Scientist: The target is a bacterial hydrogenase maturation protease.

Target sequence: MIPNQEKNTQPSVLVIGYGNTLRSDDGVGQQVATLVEEWKLPYIRSYAVHQLTPELAAELATVQRAIFIDAYPESTTVQVYPLTDEVPETTNCLGHTSNPRSLLTLAKQVYGVAPAAWWVLIPAVNFDFGEQFSPTTQAAIAVALEKIKQLVSEF

Starting minibinder sequence: GLEPYVEEYLGRFKRMRPKNMAEAFEAIAILIKQIRREAKQLGLTQDETNEIVRRFVLAAARYQRAVMAQ

Predicted starting complex, target first:
Amino acid sequence: MIPNQEKNTQPSVLVIGYGNTLRSDDGVGQQVATLVEEWKLPYIRSYAVHQLTPELAAELATVQRAIFIDAYPESTTVQVYPLTDEVPETTNCLGHTSNPRSLLTLAKQVYGVAPAAWWVLIPAVNFDFGEQFSPTTQAAIAVALEKIKQLVSEF
Amino acid sequence: GLEPYVEEYLGRFKRMRPKNMAEAFEAIAILIKQIRREAKQLGLTQDETNEIVRRFVLAAARYQRAVMAQ
Repeated sequence: MIPNQEKNTQPSVLVIGYGNTLRSDDGVGQQVATLVEEWKLPYIRSYAVHQLTPELAAELATVQRAIFIDAYPESTTVQVYPLTDEVPETTNCLGHTSNPRSLLTLAKQVYGVAPAAWWVLIPAVNFDFGEQFSPTTQAAIAVALEKIKQLVSEF
Repeated sequence: GLEPYVEEYLGRFKRMRPKNMAEAFEAIAILIKQIRREAKQLGLTQDETNEIVRRFVLAAARYQRAVMAQ
């Protein structure tokens, strides 16, 4: 066995896209996460999930960076916000419940560490039952992918 | 081992009846604080306490997902 740089090839970035794929634009986080996984970059692990769950805290404790991707009805453009180690909020100042903050807090409580994290918020206008994205949300997918690529790039 | 402690806190979680995942995260946070306080009072080591916390969180999350899938 050669104990060297191979231990540093484990994923250093966790991407989690979440939302309800049966509510039209609310599924866009999952779609973007699926597209990120198709990049096949060994330092990125990308999950598409219905919602954030406490088990994800274990995965967060193993990475240096985390990116949370969600639909966002309060903007017409893709927004990128750094997440902080502040006390969890019961309401999101950005118009969403902050489950990413709760999950990061949990990772710190259980494993003693949490990664640097960002929230990529994709404009969303239609939340009716359905699996089709509105033109607004569809157009934003490419922009979101570019923002994510910037966040996961090493310098 | 530590199984009886994990089952006790899982029981408390179930009795809190969280209605959604946001409430589950909040209940778990409350119970982690209880685990750490009560384990200290019982003289458990930090390693034992950390293991109870980890196993509790996983069990509570699995239970909650199962309940919400119904």

All structures and binding effects here are computed estimates, untested by experiment.

Does changing binder Arg36 to Asn make it hold the target more tightly?

Colleague: Seemingly not; its predicted grip loosens greatly. Arg36, in helix 2, hydrogen bonds to the backbone of target Gln109. Asn is probably too short to reach, and the variant has no reliable bound position. The starting design remains our template.

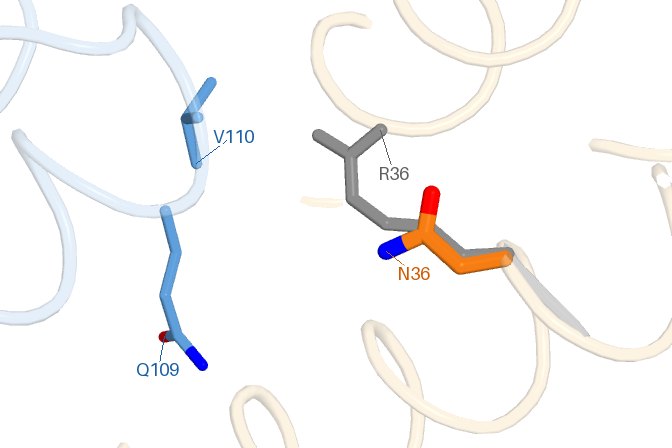
Arg36 to Asn, overlaid on the earlier pose near target Gln109 and Val110, with the old side chain gray, the new orange and target residues blue. Only one of the repeated predictions is pictured each time, with dashes for its possible hydrogen bonds; some don't hold up in repeat predictions, and the text doesn't count them.

Scientist: Summarise what binder Phe25 to Tyr does.

Colleague: Reduced binding is predicted. Phe25, in helix 2, nestles among target Leu52, Thr53, Pro54, Ser102, Leu103 and Leu106. Tyr keeps much of that packing and hydrogen bonds to the Leu52 and Thr53 backbone, but burying its hydroxyl may cost more than those bonds repay.

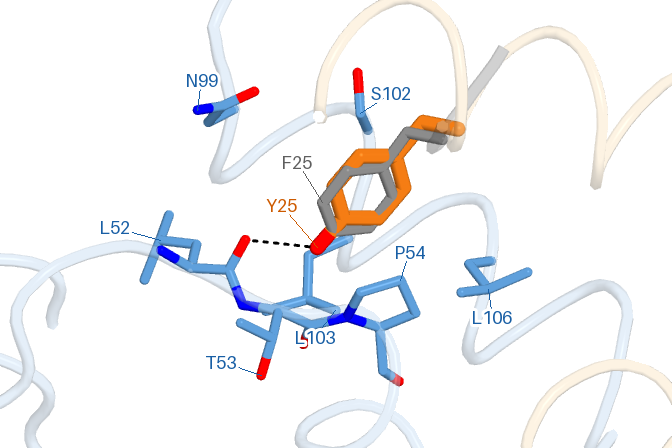
Phe25 to Tyr among target Leu52, Thr53, Pro54 and Leu103.

Scientist: Is binding preserved, improved or reduced following binder Lys33 to Trp?

Colleague: Reduced, the prediction says. Lys33, in helix 2, only grazes target Gln109, and Trp finds no lasting partner. So small a contact change hardly explains the loss.

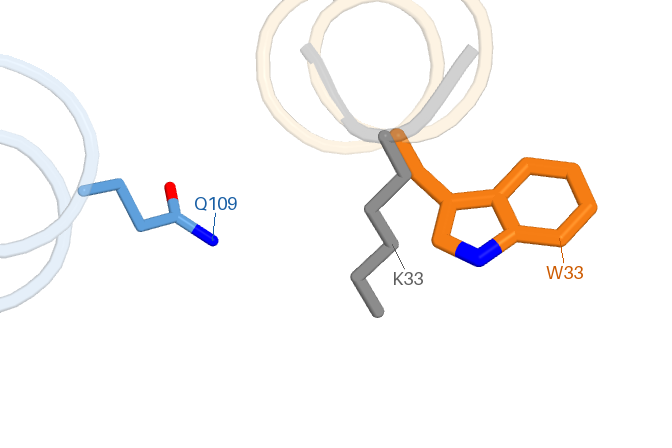
Lys33 to Trp near target Gln109.

Scientist: Which direction does binding move with binder Lys33 to His plus Val53 to Trp?

Colleague: Steeply downward in the model, with no dependable placement. Val53, in helix 3, rests against target Val110, where Trp may be too bulky, though this step cannot separate the edits.

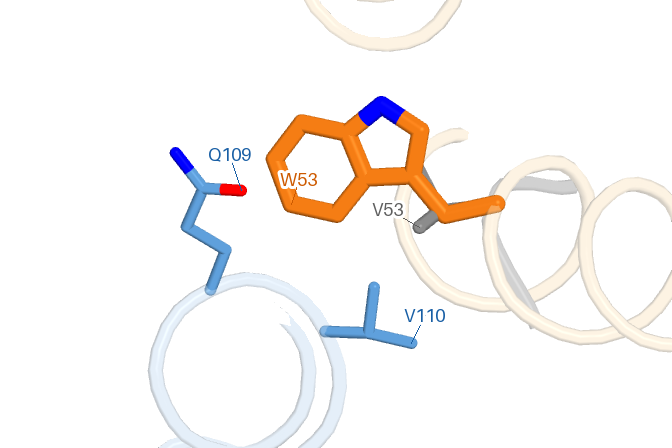
Val53 to Trp near target Gln109 and Val110.

Scientist: Rate Arg54 to Asn with Arg65 to Leu as a modification to the binder.

Colleague: Very harmful, by prediction. In the template's helix 3, Arg54 lies against target Val110 and Tyr111, while Arg65 touches target Thr53 and forms a salt bridge with Glu55. The variant has no convincing pose, perhaps because both reach and positive charge are lost.

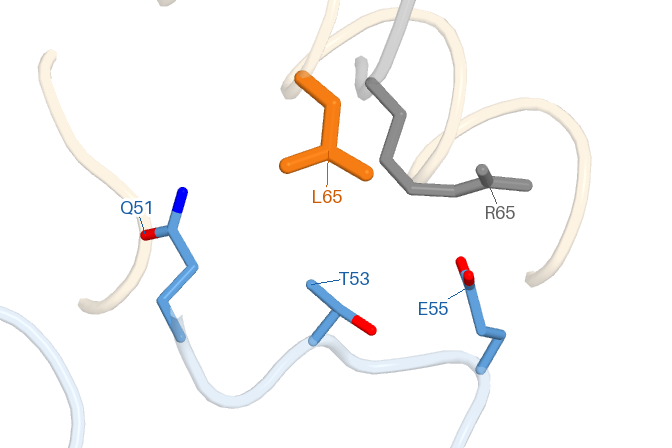
Arg65 to Leu near target Gln51, Thr53 and Glu55.

Scientist: Does binder Arg36 to Glu with Arg65 to Tyr impair binding?

Colleague: Yes, modelled binding is severely impaired, and the pose becomes uncertain. Glu cannot donate arginine's hydrogen bond to the target's Gln109 backbone, and Tyr cannot form a salt bridge with target Glu55. Either could matter.

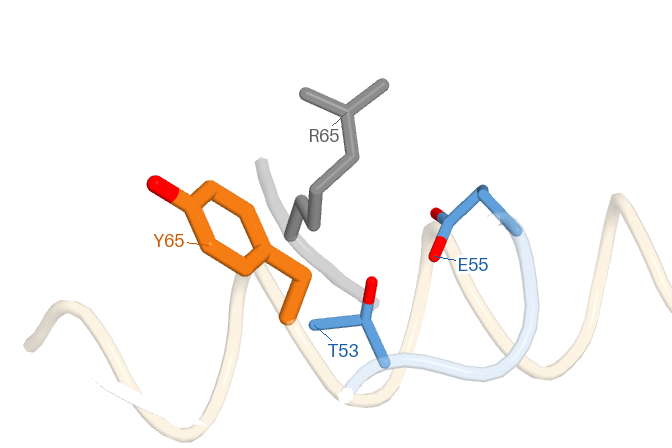
Arg65 to Tyr near target Thr53 and Glu55.

Scientist: Does the binder hold on more tightly with Ala61 to Ser?

Colleague: Seemingly yes; predicted binding improves. Ala61, in helix 3, sits against target Pro54 and Glu55. Ser keeps that fit and adds a hydrogen bond to Glu55, apparently supplying a donor with little extra bulk. This becomes the template.

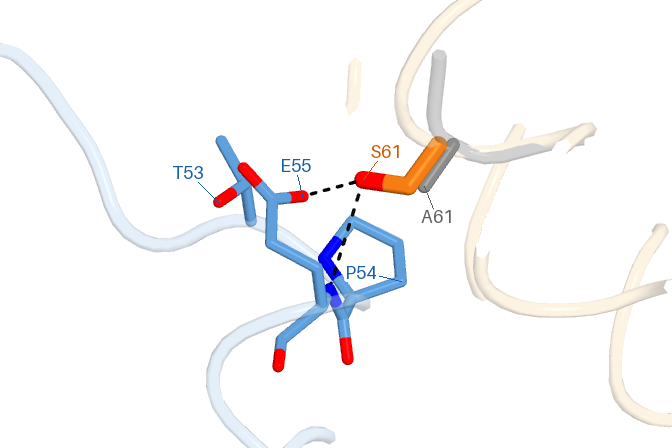
Ala61 to Ser beside target Pro54 and Glu55.

Scientist: What is the consequence of binder Leu42 to Ala?

Colleague: Essentially unaltered binding is expected. Neither side chain at this helix 2 position steadily engages the target. The template keeps Leu.

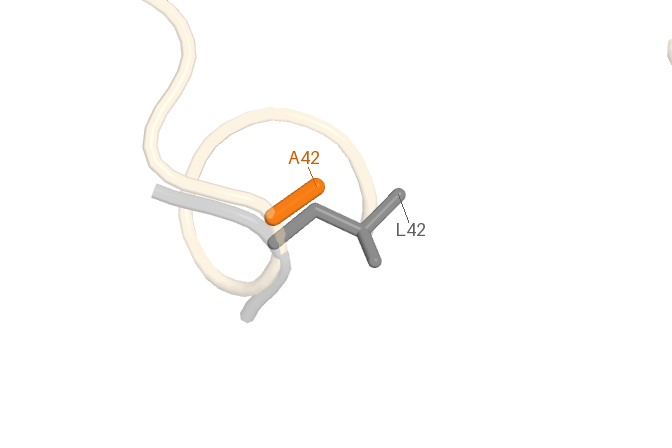
Leu42 to Ala, with no target residue nearby.

Scientist: Is binding preserved, improved or reduced following binder Met21 to Glu and Phe25 to His?

Colleague: Greatly reduced in the model, and the binder sits differently. Met21, in helix 2, covers target Gln51, Thr53 and Pro54, whereas Glu holds no stable contact. His leaves the Phe25 site for target Tyr111. Together they are probably too polar for this patch.

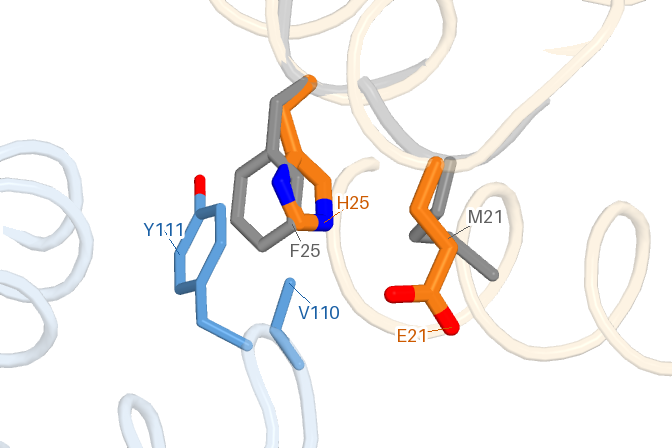
Phe25 to His and Met21 to Glu, with target Val110 and Tyr111 and the old binder overlaid on the new pose.

Scientist: Which way does binding move with binder Glu7 to Arg?

Colleague: Nowhere much; the prediction stays flat. Neither residue at this helix 1 position engages the target, which may be why reversing the charge matters little. Glu stays.

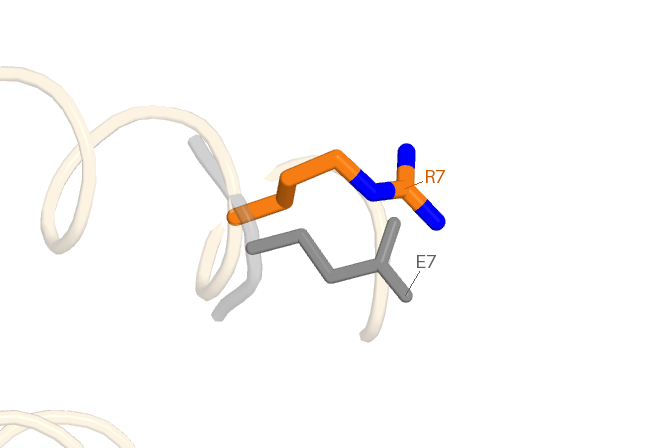
Glu7 to Arg, with no target residue nearby.

Scientist: Rate binder Arg54 to Lys with Met68 to Ser.

Colleague: Most likely neutral, by prediction. Lys still leans on target Tyr111, though it loses Val110, so another long, positive side chain seems tolerable. Ser gives up Met68's faint contact from helix 3 to target Gln51. Neither edit is kept.

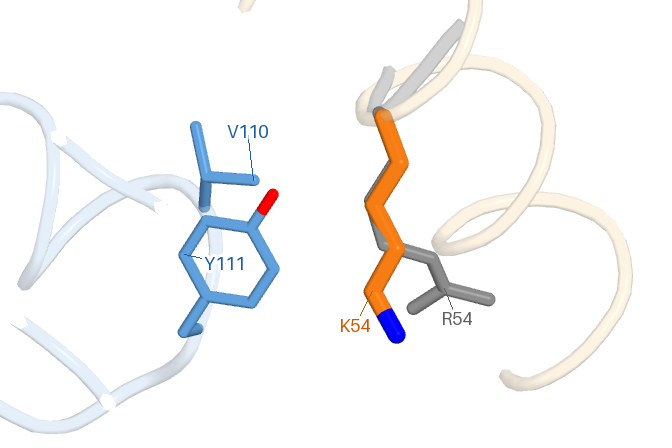
Arg54 to Lys near target Val110 and Tyr111.

Scientist: Does binder Ser61 to Lys impair binding?

Colleague: Yes, computed binding suffers badly, and no trustworthy pose emerges. Lys might seem a natural partner for target Glu55, but it probably cannot fit where Ser tucks against that residue and Pro54.

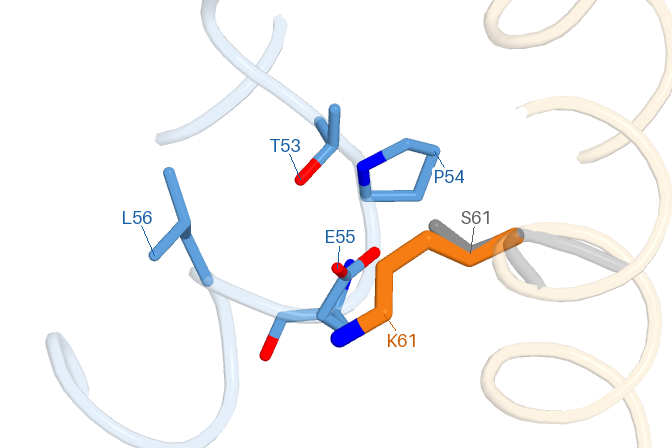
Ser61 to Lys, overlaid on the earlier pose near target Pro54 and Glu55.

Scientist: Does the binder grip more tightly with Leu58 to Phe and Met68 to Glu?

Colleague: Seemingly yes; modelled binding improves. In helix 3, Phe58 makes less contact with target Glu55 than Leu does, while Glu68 turns a glancing touch on target Gln51 into a hydrogen bond. That bond could help, but neither edit is tested alone. Both join the template.

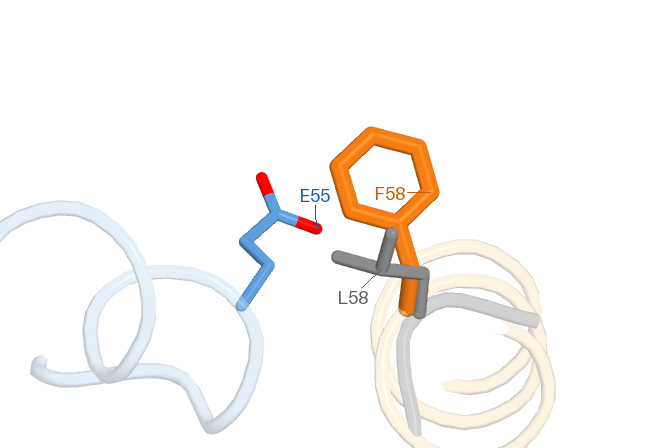
Leu58 to Phe near target Glu55.

Scientist: Summarise the effect of binder Val57 to Phe with Phe58 to Ala.

Colleague: Much weaker predicted binding. Val57, in helix 3, meets target Pro54; Phe also reaches target Ala57, Leu106, Val110 and Tyr111. However, binder Ala58 contacts nothing steadily, Arg54 loses target Tyr111, and Ser61 loses target Pro54 and a bond to the Glu55 backbone. The larger ring may wedge its neighbours away.

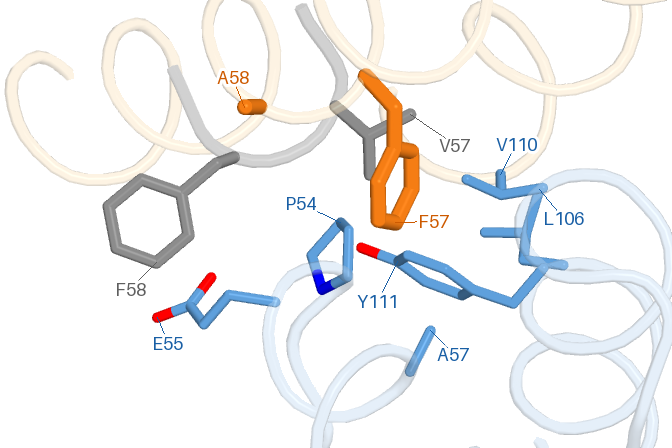
Val57 to Phe and Phe58 to Ala near target Pro54, Glu55, Leu106 and Tyr111.

Scientist: Is binding preserved, improved or reduced following binder Arg54 to Trp and Ser61 to Met?

Colleague: Sharply reduced, as computed, with a different pose. Position 54 moves from target Tyr111 to the patch around Leu52 and Leu103. Position 61 trades its hydrogen bonds to target Glu55 for packing against Gln109 and Val110. The original arrangement may not accommodate this greasy pair.

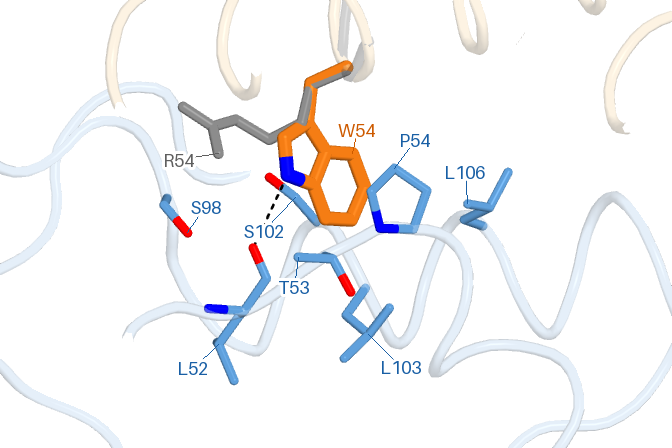
Arg54 to Trp near target Leu52, Pro54 and Leu103, with the old binder overlaid on the new pose.

Scientist: Where does binding move with binder Phe25 to Trp and Ser61 to His?

Colleague: Far downward in the prediction, leaving no credible placement. Phe25 and Ser61 both press against target Pro54, so enlarging them plausibly crowds the centre of the interface.

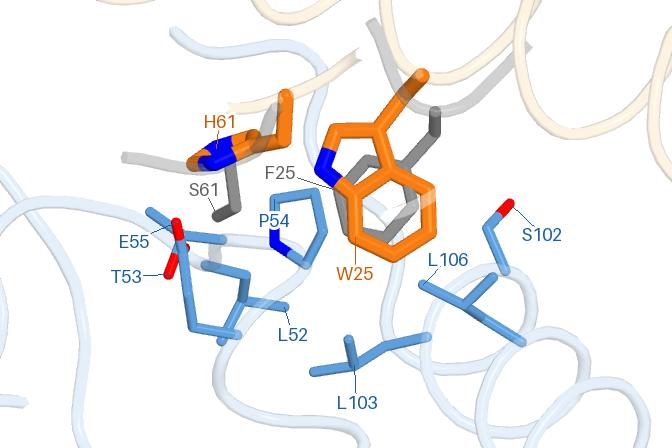
Phe25 to Trp and Ser61 to His near target Pro54, Glu55 and Leu103.

Scientist: Rate binder Met21 to Leu with Arg54 to Ile.

Colleague: Very harmful, the model suggests. Leu keeps target Gln51 but loses Thr53 and Pro54, perhaps lacking methionine's flexible reach. Ile still meets target Tyr111, without arginine's charge. Either edit may be responsible.

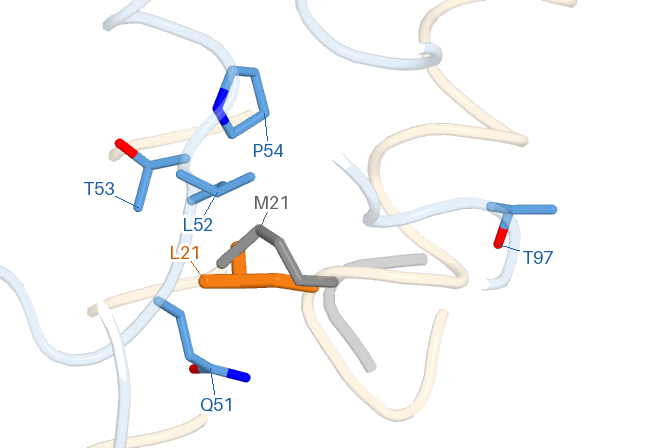
Met21 to Leu near target Gln51, Thr53 and Pro54.

Scientist: Does binder Phe25 to Met impair binding?

Colleague: Yes, a large loss is predicted. Met retains target Leu52, Thr53, Pro54 and Leu103 but misses Ser102 and Leu106. Binder Val57 also loses target Pro54, and Ser61 loses some contact with target Glu55. The broad, rigid ring seems to seat the whole interface.

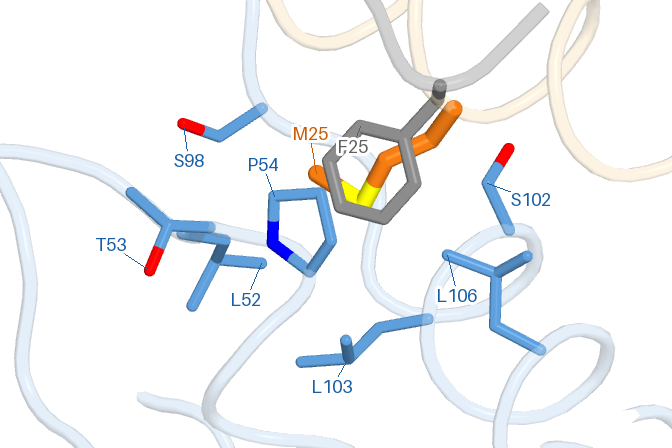
Phe25 to Met among target Pro54, Ser102, Leu103 and Leu106.

Scientist: Does Glu7 to Arg make the current template hold on more tightly?

Colleague: Seemingly not; its predicted grip stays similar. Neither residue has a lasting target contact, and the template is unchanged.

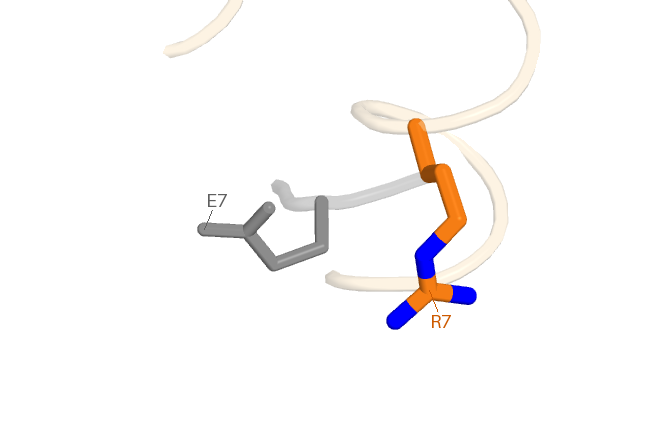
Glu7 to Arg, with no target residue close enough to show.

Scientist: Which design comes out best?

Colleague: The one carrying Ala61 to Ser, Leu58 to Phe and Met68 to Glu. It is predicted to bind far better than the start, with a confidently modelled interface.

Its sequence: GLEPYVEEYLGRFKRMRPKNMAEAFEAIAILIKQIRREAKQLGLTQDETNEIVRRFVFAASRYQRAVEAQ

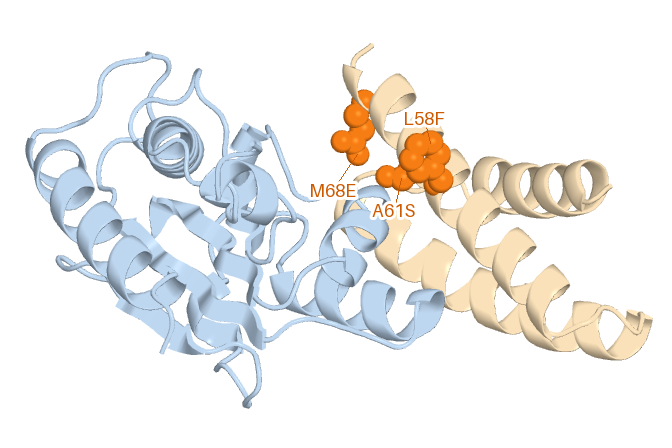
The final complex, with the target pale blue, the binder pale orange and side chains differing from the start as orange spheres.

Scientist: What does this target want from a binder?

Colleague: The predictions favor hydrophobic cover around target Pro54, supplied by binder Met21, Phe25, Ile28 and Val57. Position 25 prefers a plain aromatic ring over Tyr or Met. Nearby, binder Val53 meets target Val110, and a long, positive residue at binder position 54 lies against target Tyr111.

They also favor polar partners around that core: binder Arg36 for the target's Gln109 backbone, small Ser61 and positive Arg65 for target Glu55, and Glu68, introduced together with Phe58, for target Gln51.

They disfavor shortening binder Arg36, making positions 21 and 25 polar, and putting bulk at 61. Enlarging 53 or 57 and replacing Arg65 also look risky, though that evidence comes only from paired edits.